Side-chain changes in a minibinder for pseudoazurin

Target, pseudoazurin from Pseudovibrio: MKRILSTLLVSVLMAGGALAGEGKTYSVNQVTDASANTPSHMFRFEPDLLEVPLGATVKFDNFDGNHTVISIKKMTPDGGPKFKFSKMSPDRNVTFDTPGIYGVTCGIHGRFGMAMIIKVGEDSAEDLEGARSVVPGGRMGTKISQILDQLESK

Starting binder, 91 residues: VSELENYIDYDAYSPKEQRVADRFAAARLRYLGASSLADLSEDQLEQVINRSEGLADLARNFPDLSEDEALKEYVSESAEAYGDPALLRIV

Predicted starting complex, target first:
């Protein structure tokens, strides 16, 4: 038996309005994985690549309580949000109203490779090239380059 | 008495983890030409605090690293990111 009436009503309401990305919330988990054998696998964002439409909100869930969030200034589209959350910040949401490729890191663990990419809206070859030109050094940069390779291969 | 007690959950770390964080913070103060965390700009303070906590977390999660190994690993990553290999000599 299908629960189609409830599903259709929810689908229509969600499809009808929210929904050029405004009012949608996407979650990213900030993880400490005690089973990992290296720091770069232990401290991470999940997912480490998030593709969202323009107007989306991203929520950074810090269930372990040991991670911060910092936007990477050089890898932030002009006019796009710049943000920073402490471990204890009560509001860890960002709404993205400017398209492009955003680099994000943890201020505590970024040096071990804890970084992610948020792609807002449709990418272009110019957006990818711009992001590659400002990749940070070290393990953070290695992680970001891997994610940009993943994004480019899609 | 560590100044880090004012900024991180210092007492939740073991003595080894505390020492590693304190040694890093002291090395960063010397590099920045400051005598106290309270003398740092807001941005400098935040970076030192975050990196000291990251080092304590590294030592906690990789207990087979000696203090020197943990410091060297974290400082060499930071020196590479800053483009200044002289930072490797801080520890």
């Amino acid at each position: 038996m299908k629960r189609i009436l409830s599903t259709l009503l929810v689908s229509v309401l969600m499809a009808g309005g929210a929904l050029a990305g405004e009012g949608k919330t996407y979650s990213v988990n900030q993880v400490t994985d005690a089973s990992a054998n290296t720091p770069s696998h232990m401290f991470r964002f999940e997912p480490d690549l998030l593709e969202v439409p323009l107007g989306a909100t991203v929520k950074f869930d810090n269930f372990d309580g040991n991670h911060t969030v910092i936007s990477i200034k050089k890898m932030t589209p002009d006019g796009g949000p710049k943000f920073k959350f402490s471990k204890m910040s009560p509001d860890r949401n960002v709404t993205f109203d400017t398209p492009g490729i955003y680099g994000v890191t943890c201020g505590i663990h970024g040096r071990f490779g804890m970084a992610m990419i948020i792609k807002v809206g449709e990418d272009s070859a110019e957006d990818l090239e711009g992001a590659r030109s400002v990749v940070p050094g070290g393990r953070m940069g290695t992680k970001i380059s891997q994610i940009l390779d993943q994004l480019e291969s899609k | 008495v560590s100044e880090l007690e004012n900024y991180i959950d210092y007492d939740a770390y073991s003595p080894k983890e505390q020492r590693v964080a304190d040694r890093f913070a002291a090395a960063r103060l010397r590099y920045l030409g400051a005598s106290s965390l309270a003398d740092l700009s807001e941005d400098q303070l935040e970076q030192v605090i975050n990196r000291s906590e990251g080092l304590a977390d590294l030592a906690r999660n990789f207990p087979d690293l000696s203090e020197d190994e943990a410091l060297k690993e974290y400082v060499s990553e930071s020196a590479e990111a800053y483009g200044d290999p002289a930072l490797l000599r801080i520890v």

The site on the target combines a largely nonpolar patch (Pro39, Met42, Phe43, Ile108 and Phe112) with His109 and the positively charged Lys84, Lys87, Arg111 and Arg139. The binder meets it with helix 3, helix 4 and the loop between them. All structures and binding effects here are model predictions, and experiments might show something different.

Each step makes a change to the binder and compares it with the template, the best design so far.

Step 1. What does p.Asp57Leu do in helix 3?

Result: The variant is far less likely to bind, by the model. Binder Asp57 forms a hydrogen bond to target His109, which a leucine side chain cannot do. The variant has no reliably predicted position on the target, so blaming the lost bond is an inference.

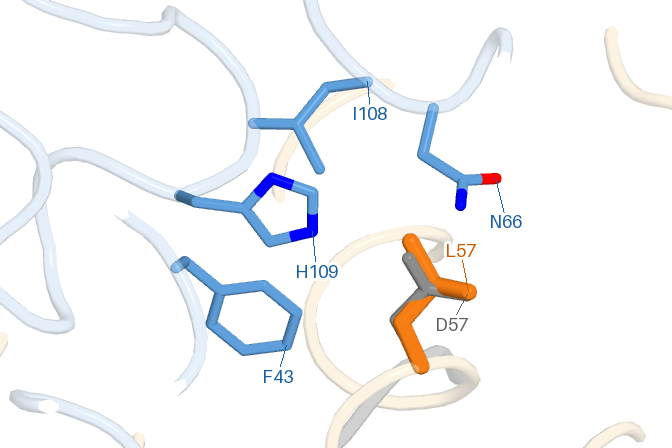
The p.Asp57Leu change, with the old side chain gray, the new one orange, and target Phe43, Asn66, Ile108 and His109 blue. The close-ups each come from a single predicted structure, whose polar contacts are dashed; the description keeps to bonds found in a majority of the models.

Step 2. How does the neighboring p.Leu58Phe fare?

Result: It scores far below the template. Binder Leu58 rests against target Pro39 and Phe112, whereas with phenylalanine the model cannot settle on a complex. Both side chains are nonpolar, so the ring's size or shape is the likely problem.

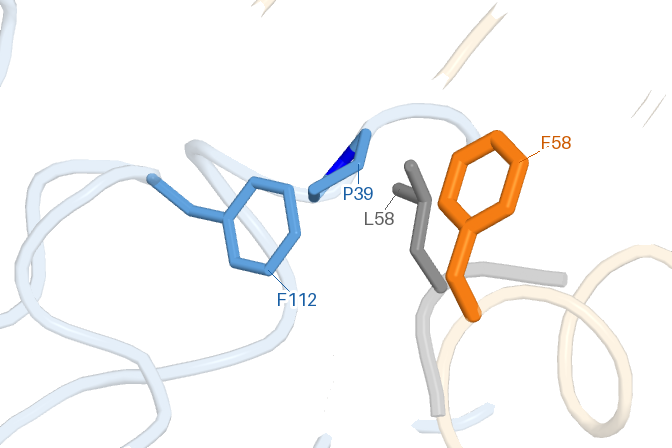
The p.Leu58Phe change beside target Pro39 and Phe112.

Step 3. What follows from p.Glu46Ile in helix 3?

Result: Binding becomes less likely, by the model. Binder Glu46 lies against target Lys84 and forms a salt bridge with it, while isoleucine only grazes that lysine. Elsewhere, binder Asn50 loses contact with target Ile108, and binder Arg51 comes up against target Arg111. A nonpolar side chain seems a poor neighbor for the lysine's charge.

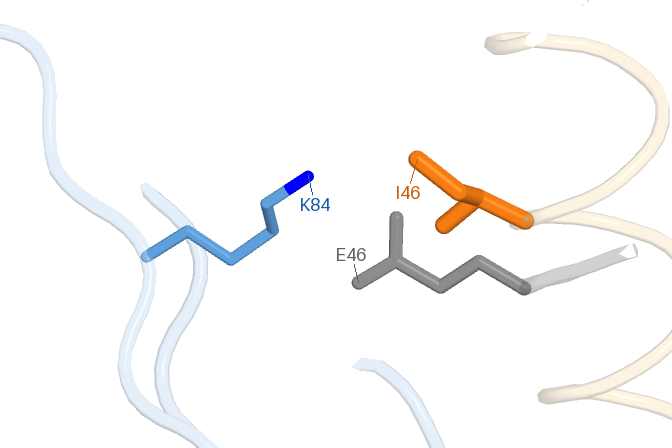
The p.Glu46Ile change beside target Lys84.

Step 4. What is the effect of p.Glu80Gly in helix 4?

Result: The variant scores about level with the template and is not kept. Neither residue makes lasting contact with the target, which probably explains the indifference. Binder Asn50 parts from target Ile108 at no evident cost.

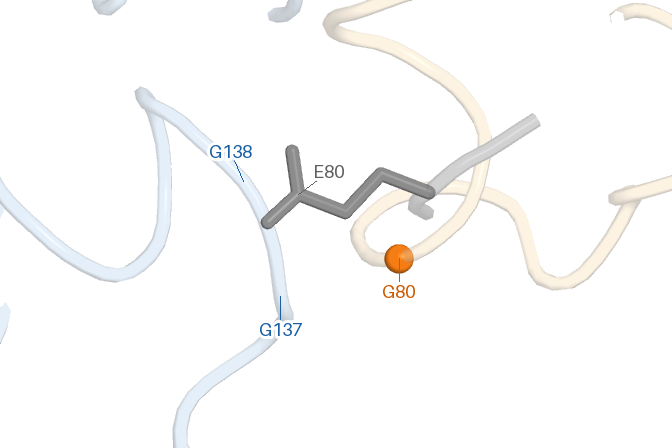
The p.Glu80Gly change with target Gly137 and Gly138.

Step 5. How does p.Gly54Met in helix 3 compare?

Result: By the model, this design is much less likely to bind. Binder Gly54 just brushes target Ile108 and Phe112, and methionine yields no dependable bound structure. Having no side chain may be what lets the helix lie close to the patch here.

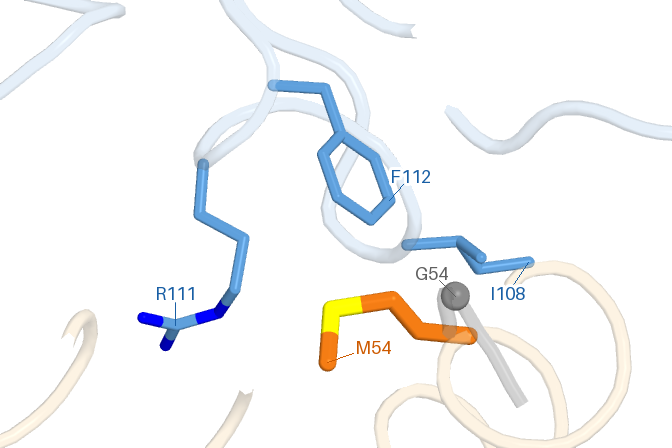
The p.Gly54Met change with target Ile108, Arg111 and Phe112.

Step 6. What happens with p.Glu46Trp?

Result: It scores below the template. Tryptophan spreads over target Thr68, Ile70 and Lys84, but the glutamate's salt bridge to Lys84 is gone. As with isoleucine, a hydrophobic residue appears ill suited here, even one that covers more surface.

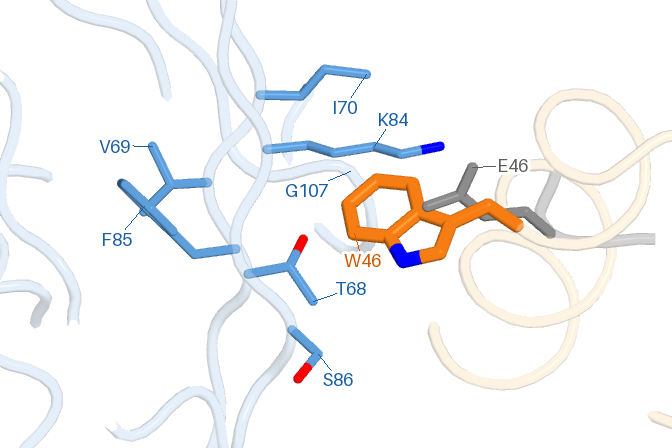
The p.Glu46Trp change among target residues including Thr68, Ile70 and Lys84.

Step 7. Where does p.Glu73Leu in helix 4 rank?

Result: The model rates it less likely to bind. Binder Glu73 lies along target Arg139 and pairs with its charge, while leucine hardly reaches it. Binder Glu77 also loses its hydrogen bond to that arginine's backbone. A new contact between binder Tyr82 and target Met140 apparently does not make up for these polar losses.

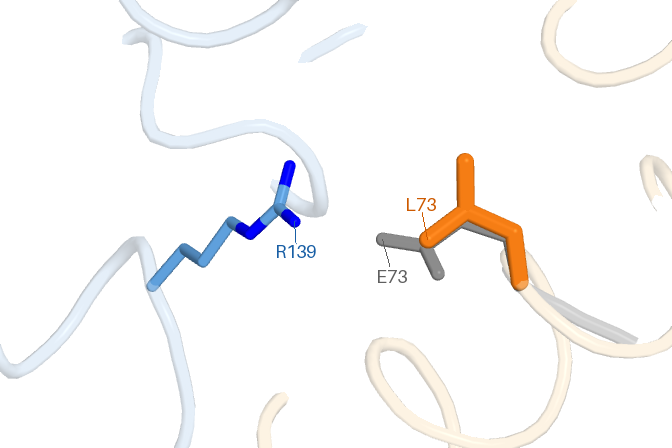
The p.Glu73Leu change beside target Arg139.

Step 8. What does p.Ser78Val do in helix 4?

Result: The variant scores above the starting design and becomes the template. Binder Ser78 only skims target Arg111, whereas valine sits against it. Arginine has a hydrocarbon stem as well as a charged tip, so a small nonpolar neighbor can plausibly improve the fit.

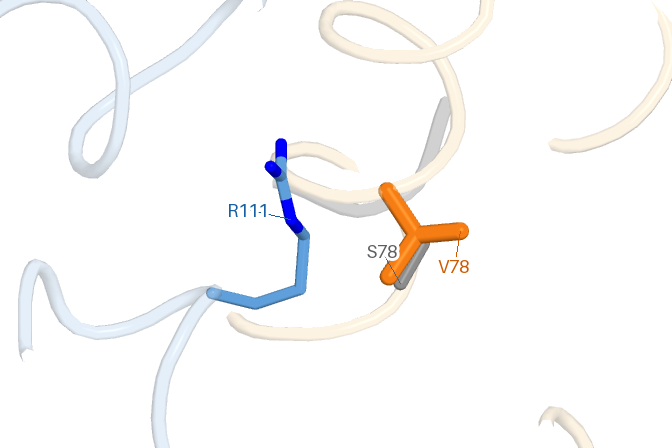
The p.Ser78Val change beside target Arg111.

Step 9. How does p.Asn61Tyr in helix 3 fare?

Result: Binding is more likely, by the model, and the change is carried forward. Binder Asn61 contacts target Met42. Tyrosine keeps that contact and extends to target Thr32, Ala34 and Phe43, suggesting that its broad ring covers surface the short amide leaves open.

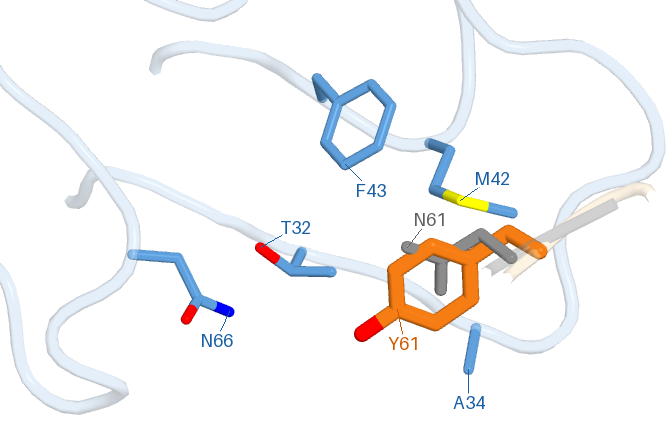
The p.Asn61Tyr change with target Thr32, Ala34, Met42, Phe43 and Asn66.

Step 10. What follows from p.Asn50Gln in helix 3?

Result: Predicted binding is essentially unchanged, and the template keeps Asn50. The asparagine lies against target Gly107 and Ile108. Glutamine does too, adding hydrogen bonds to target Thr68 and the Ile108 backbone. The contacts alone do not explain why these bonds bring no gain.

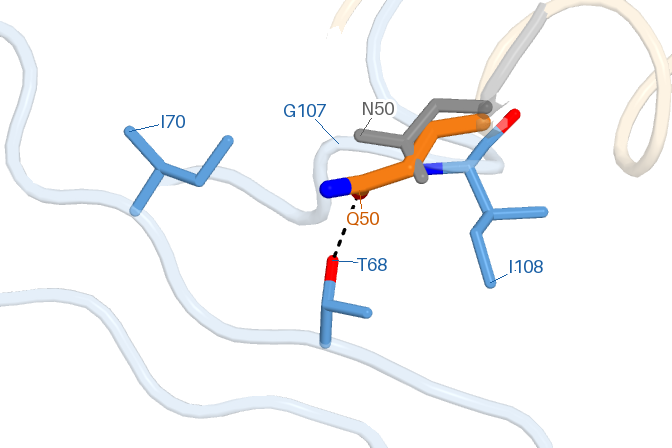
The p.Asn50Gln change with target Thr68, Ile70, Gly107 and Ile108.

Step 11. How does p.Tyr74Trp in helix 4 compare?

Result: This variant scores below the template. Binder Tyr74 touches both Arg111 and Phe112 of the target, while tryptophan retains only Arg111. The larger ring system probably cannot take up the position needed to meet both.

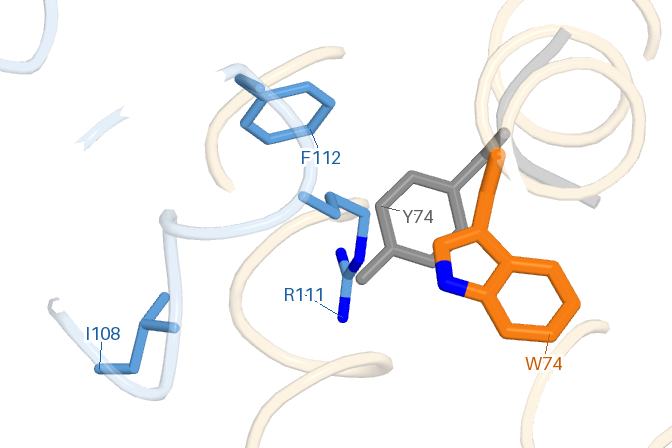
The p.Tyr74Trp change with target Ile108, Arg111 and Phe112.

Step 12. What happens with p.Asn50Ile?

Result: The design is far less likely to bind, by the model. Where binder Asn50 fits against target Gly107 and Ile108, isoleucine leaves the whole docking arrangement uncertain. Since glutamine is tolerated, lost polarity or branching close to the backbone is a likelier cause than size alone.

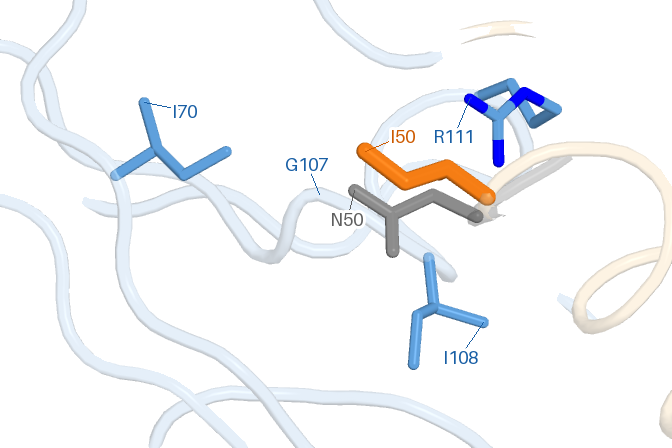
The p.Asn50Ile change with target Ile70, Gly107, Ile108 and Arg111.

Step 13. Where does p.Tyr61His rank?

Result: Histidine scores below tyrosine, which stays. The smaller ring still meets target Thr32, Met42 and Phe43 but misses Ala34, and binder Asn50 loses touch with target Ile108. This surface seems to prefer the longer, more hydrophobic side chain.

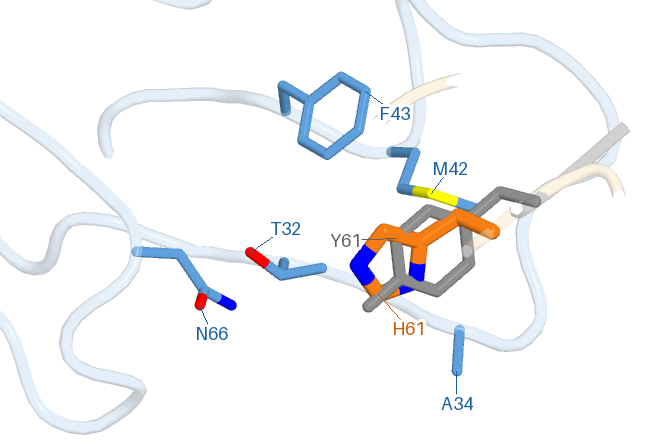
The p.Tyr61His change with target Thr32, Ala34, Met42, Phe43 and Asn66.

Step 14. What is the effect of p.Arg51Asp in helix 3?

Result: The model finds the variant more likely to bind, making it the new template. Binder Arg51 holds a positive charge near target Arg111, whereas aspartate contacts that arginine and forms a salt bridge. Turning repulsion into attraction is the probable benefit, though the surroundings shift too. Binder Tyr82 gains a hydrogen bond to target Arg111, and binder Glu80 meets target Gly138. Binder Val78 and Ala81 lose their respective contacts with target Arg111 and Gly137.

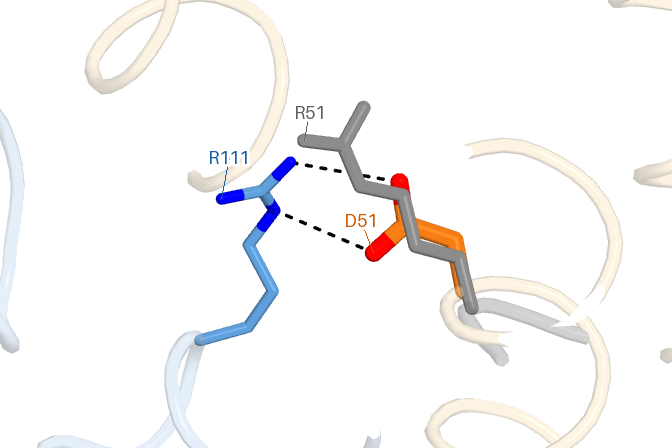
The p.Arg51Asp change beside target Arg111.

Step 15. What does p.Tyr82Glu do in helix 4?

Result: It scores above the template and is kept. Binder Tyr82 leans on target Arg111 and hydrogen-bonds to it, and glutamate replaces this with a salt bridge. Binder Val78 regains its contact with the same arginine, while binder Glu80 leaves target Gly138. An arginine's tip can engage more than one carboxylate, which may explain why another acid helps.

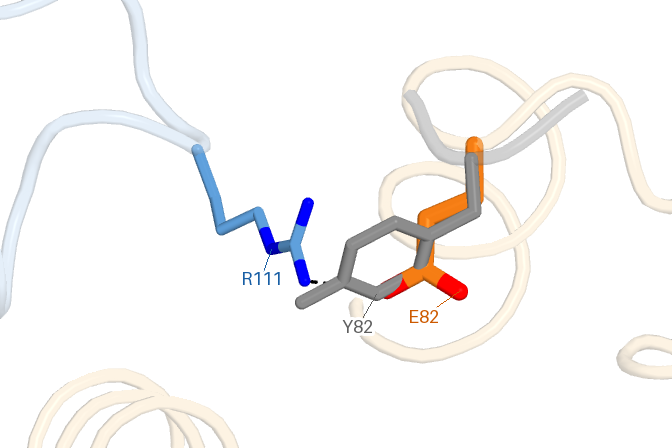
The p.Tyr82Glu change beside target Arg111.

Step 16. How does p.Asp57Leu fare on the current template?

Result: Once again the design is much less likely to bind, by the model. The hydrogen bond to target His109 disappears, and leucine makes only glancing contact with target Ile108 and His109. Binder Glu53 and Tyr61 also lose their respective contacts with target Ile108 and Thr32. Gains elsewhere, including a salt bridge from binder Glu73 to target Arg139, do not compensate, which supports a central role for the aspartate.

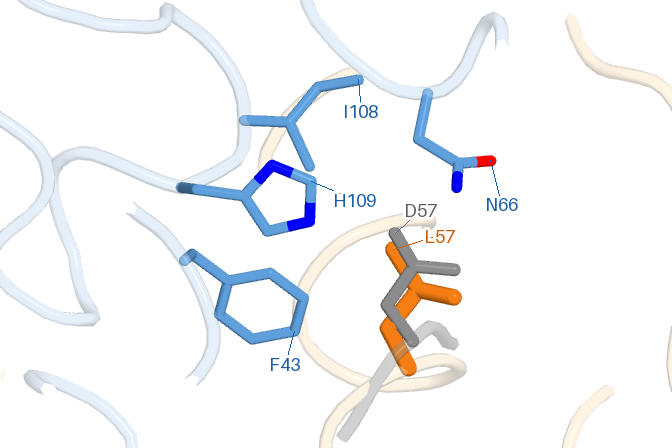
The p.Asp57Leu change with target Phe43, Asn66, Ile108 and His109.

Step 17. What follows from p.Glu46Asn?

Result: The two designs score about alike, and the template keeps Glu46. Asparagine gives up the salt bridge and scarcely reaches target Lys84. Binder Glu77 also loses its contact with target Arg111 and its bond to the backbone of target Arg139. The Lys84 salt bridge thus looks dispensable, at least on this template, and the cost of isoleucine and tryptophan may come from their hydrophobicity or shape.

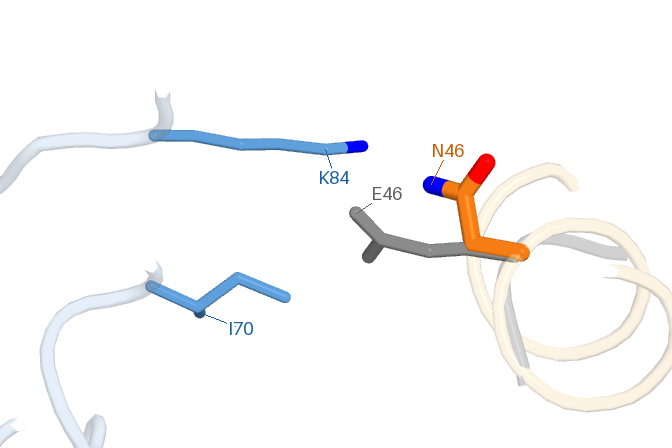
The p.Glu46Asn change with target Ile70 and Lys84.

The best design of the series carries p.Arg51Asp + p.Asn61Tyr + p.Ser78Val + p.Tyr82Glu. It scores far above the starting binder, and its interface is predicted with confidence.

Final binder: VSELENYIDYDAYSPKEQRVADRFAAARLRYLGASSLADLSEDQLEQVINDSEGLADLARYFPDLSEDEALKEYVSEVAEAEGDPALLRIV

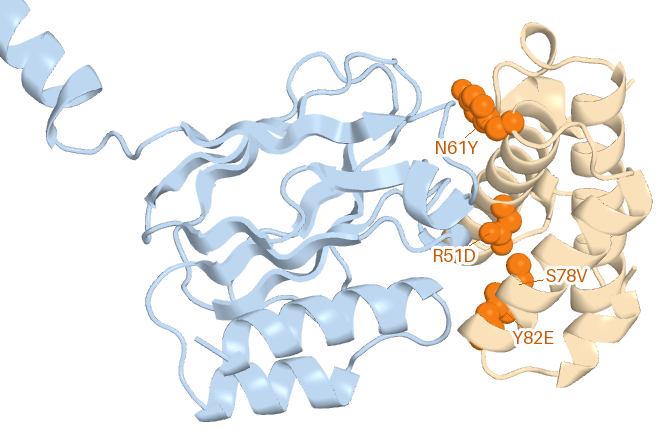
The whole final complex, with the target pale blue, the binder pale orange and the side chains that differ from the start as orange spheres.

The predictions favor a binder that fits the target's nonpolar patch closely and offers Asp57 to target His109. On the binder, that means a minimal Gly54, an aliphatic Leu58 and an aromatic Tyr74 near target Phe112, with Tyr61 across target Thr32, Met42 and Phe43. Binder Phe62 also covers the patch, and binder Glu53 pairs with target Lys87, though neither is varied here.

Around target Arg111, the predictions favor acids at binder positions 51 and 82 and a small nonpolar valine at 78. Acids also suit the area around target Arg139: binder Glu77 forms the salt bridge in the final design, and glutamate is preferred to leucine at 73. Binder positions 46 and 50 do best with polar side chains, glutamate or asparagine at the first and asparagine or glutamine at the second.

The choices to avoid in the binder, by the model, are leucine at 57, extra bulk at 54, 58 or 74, hydrophobic replacements at 46, 50 or 73, and a positive charge at 51 facing target Arg111.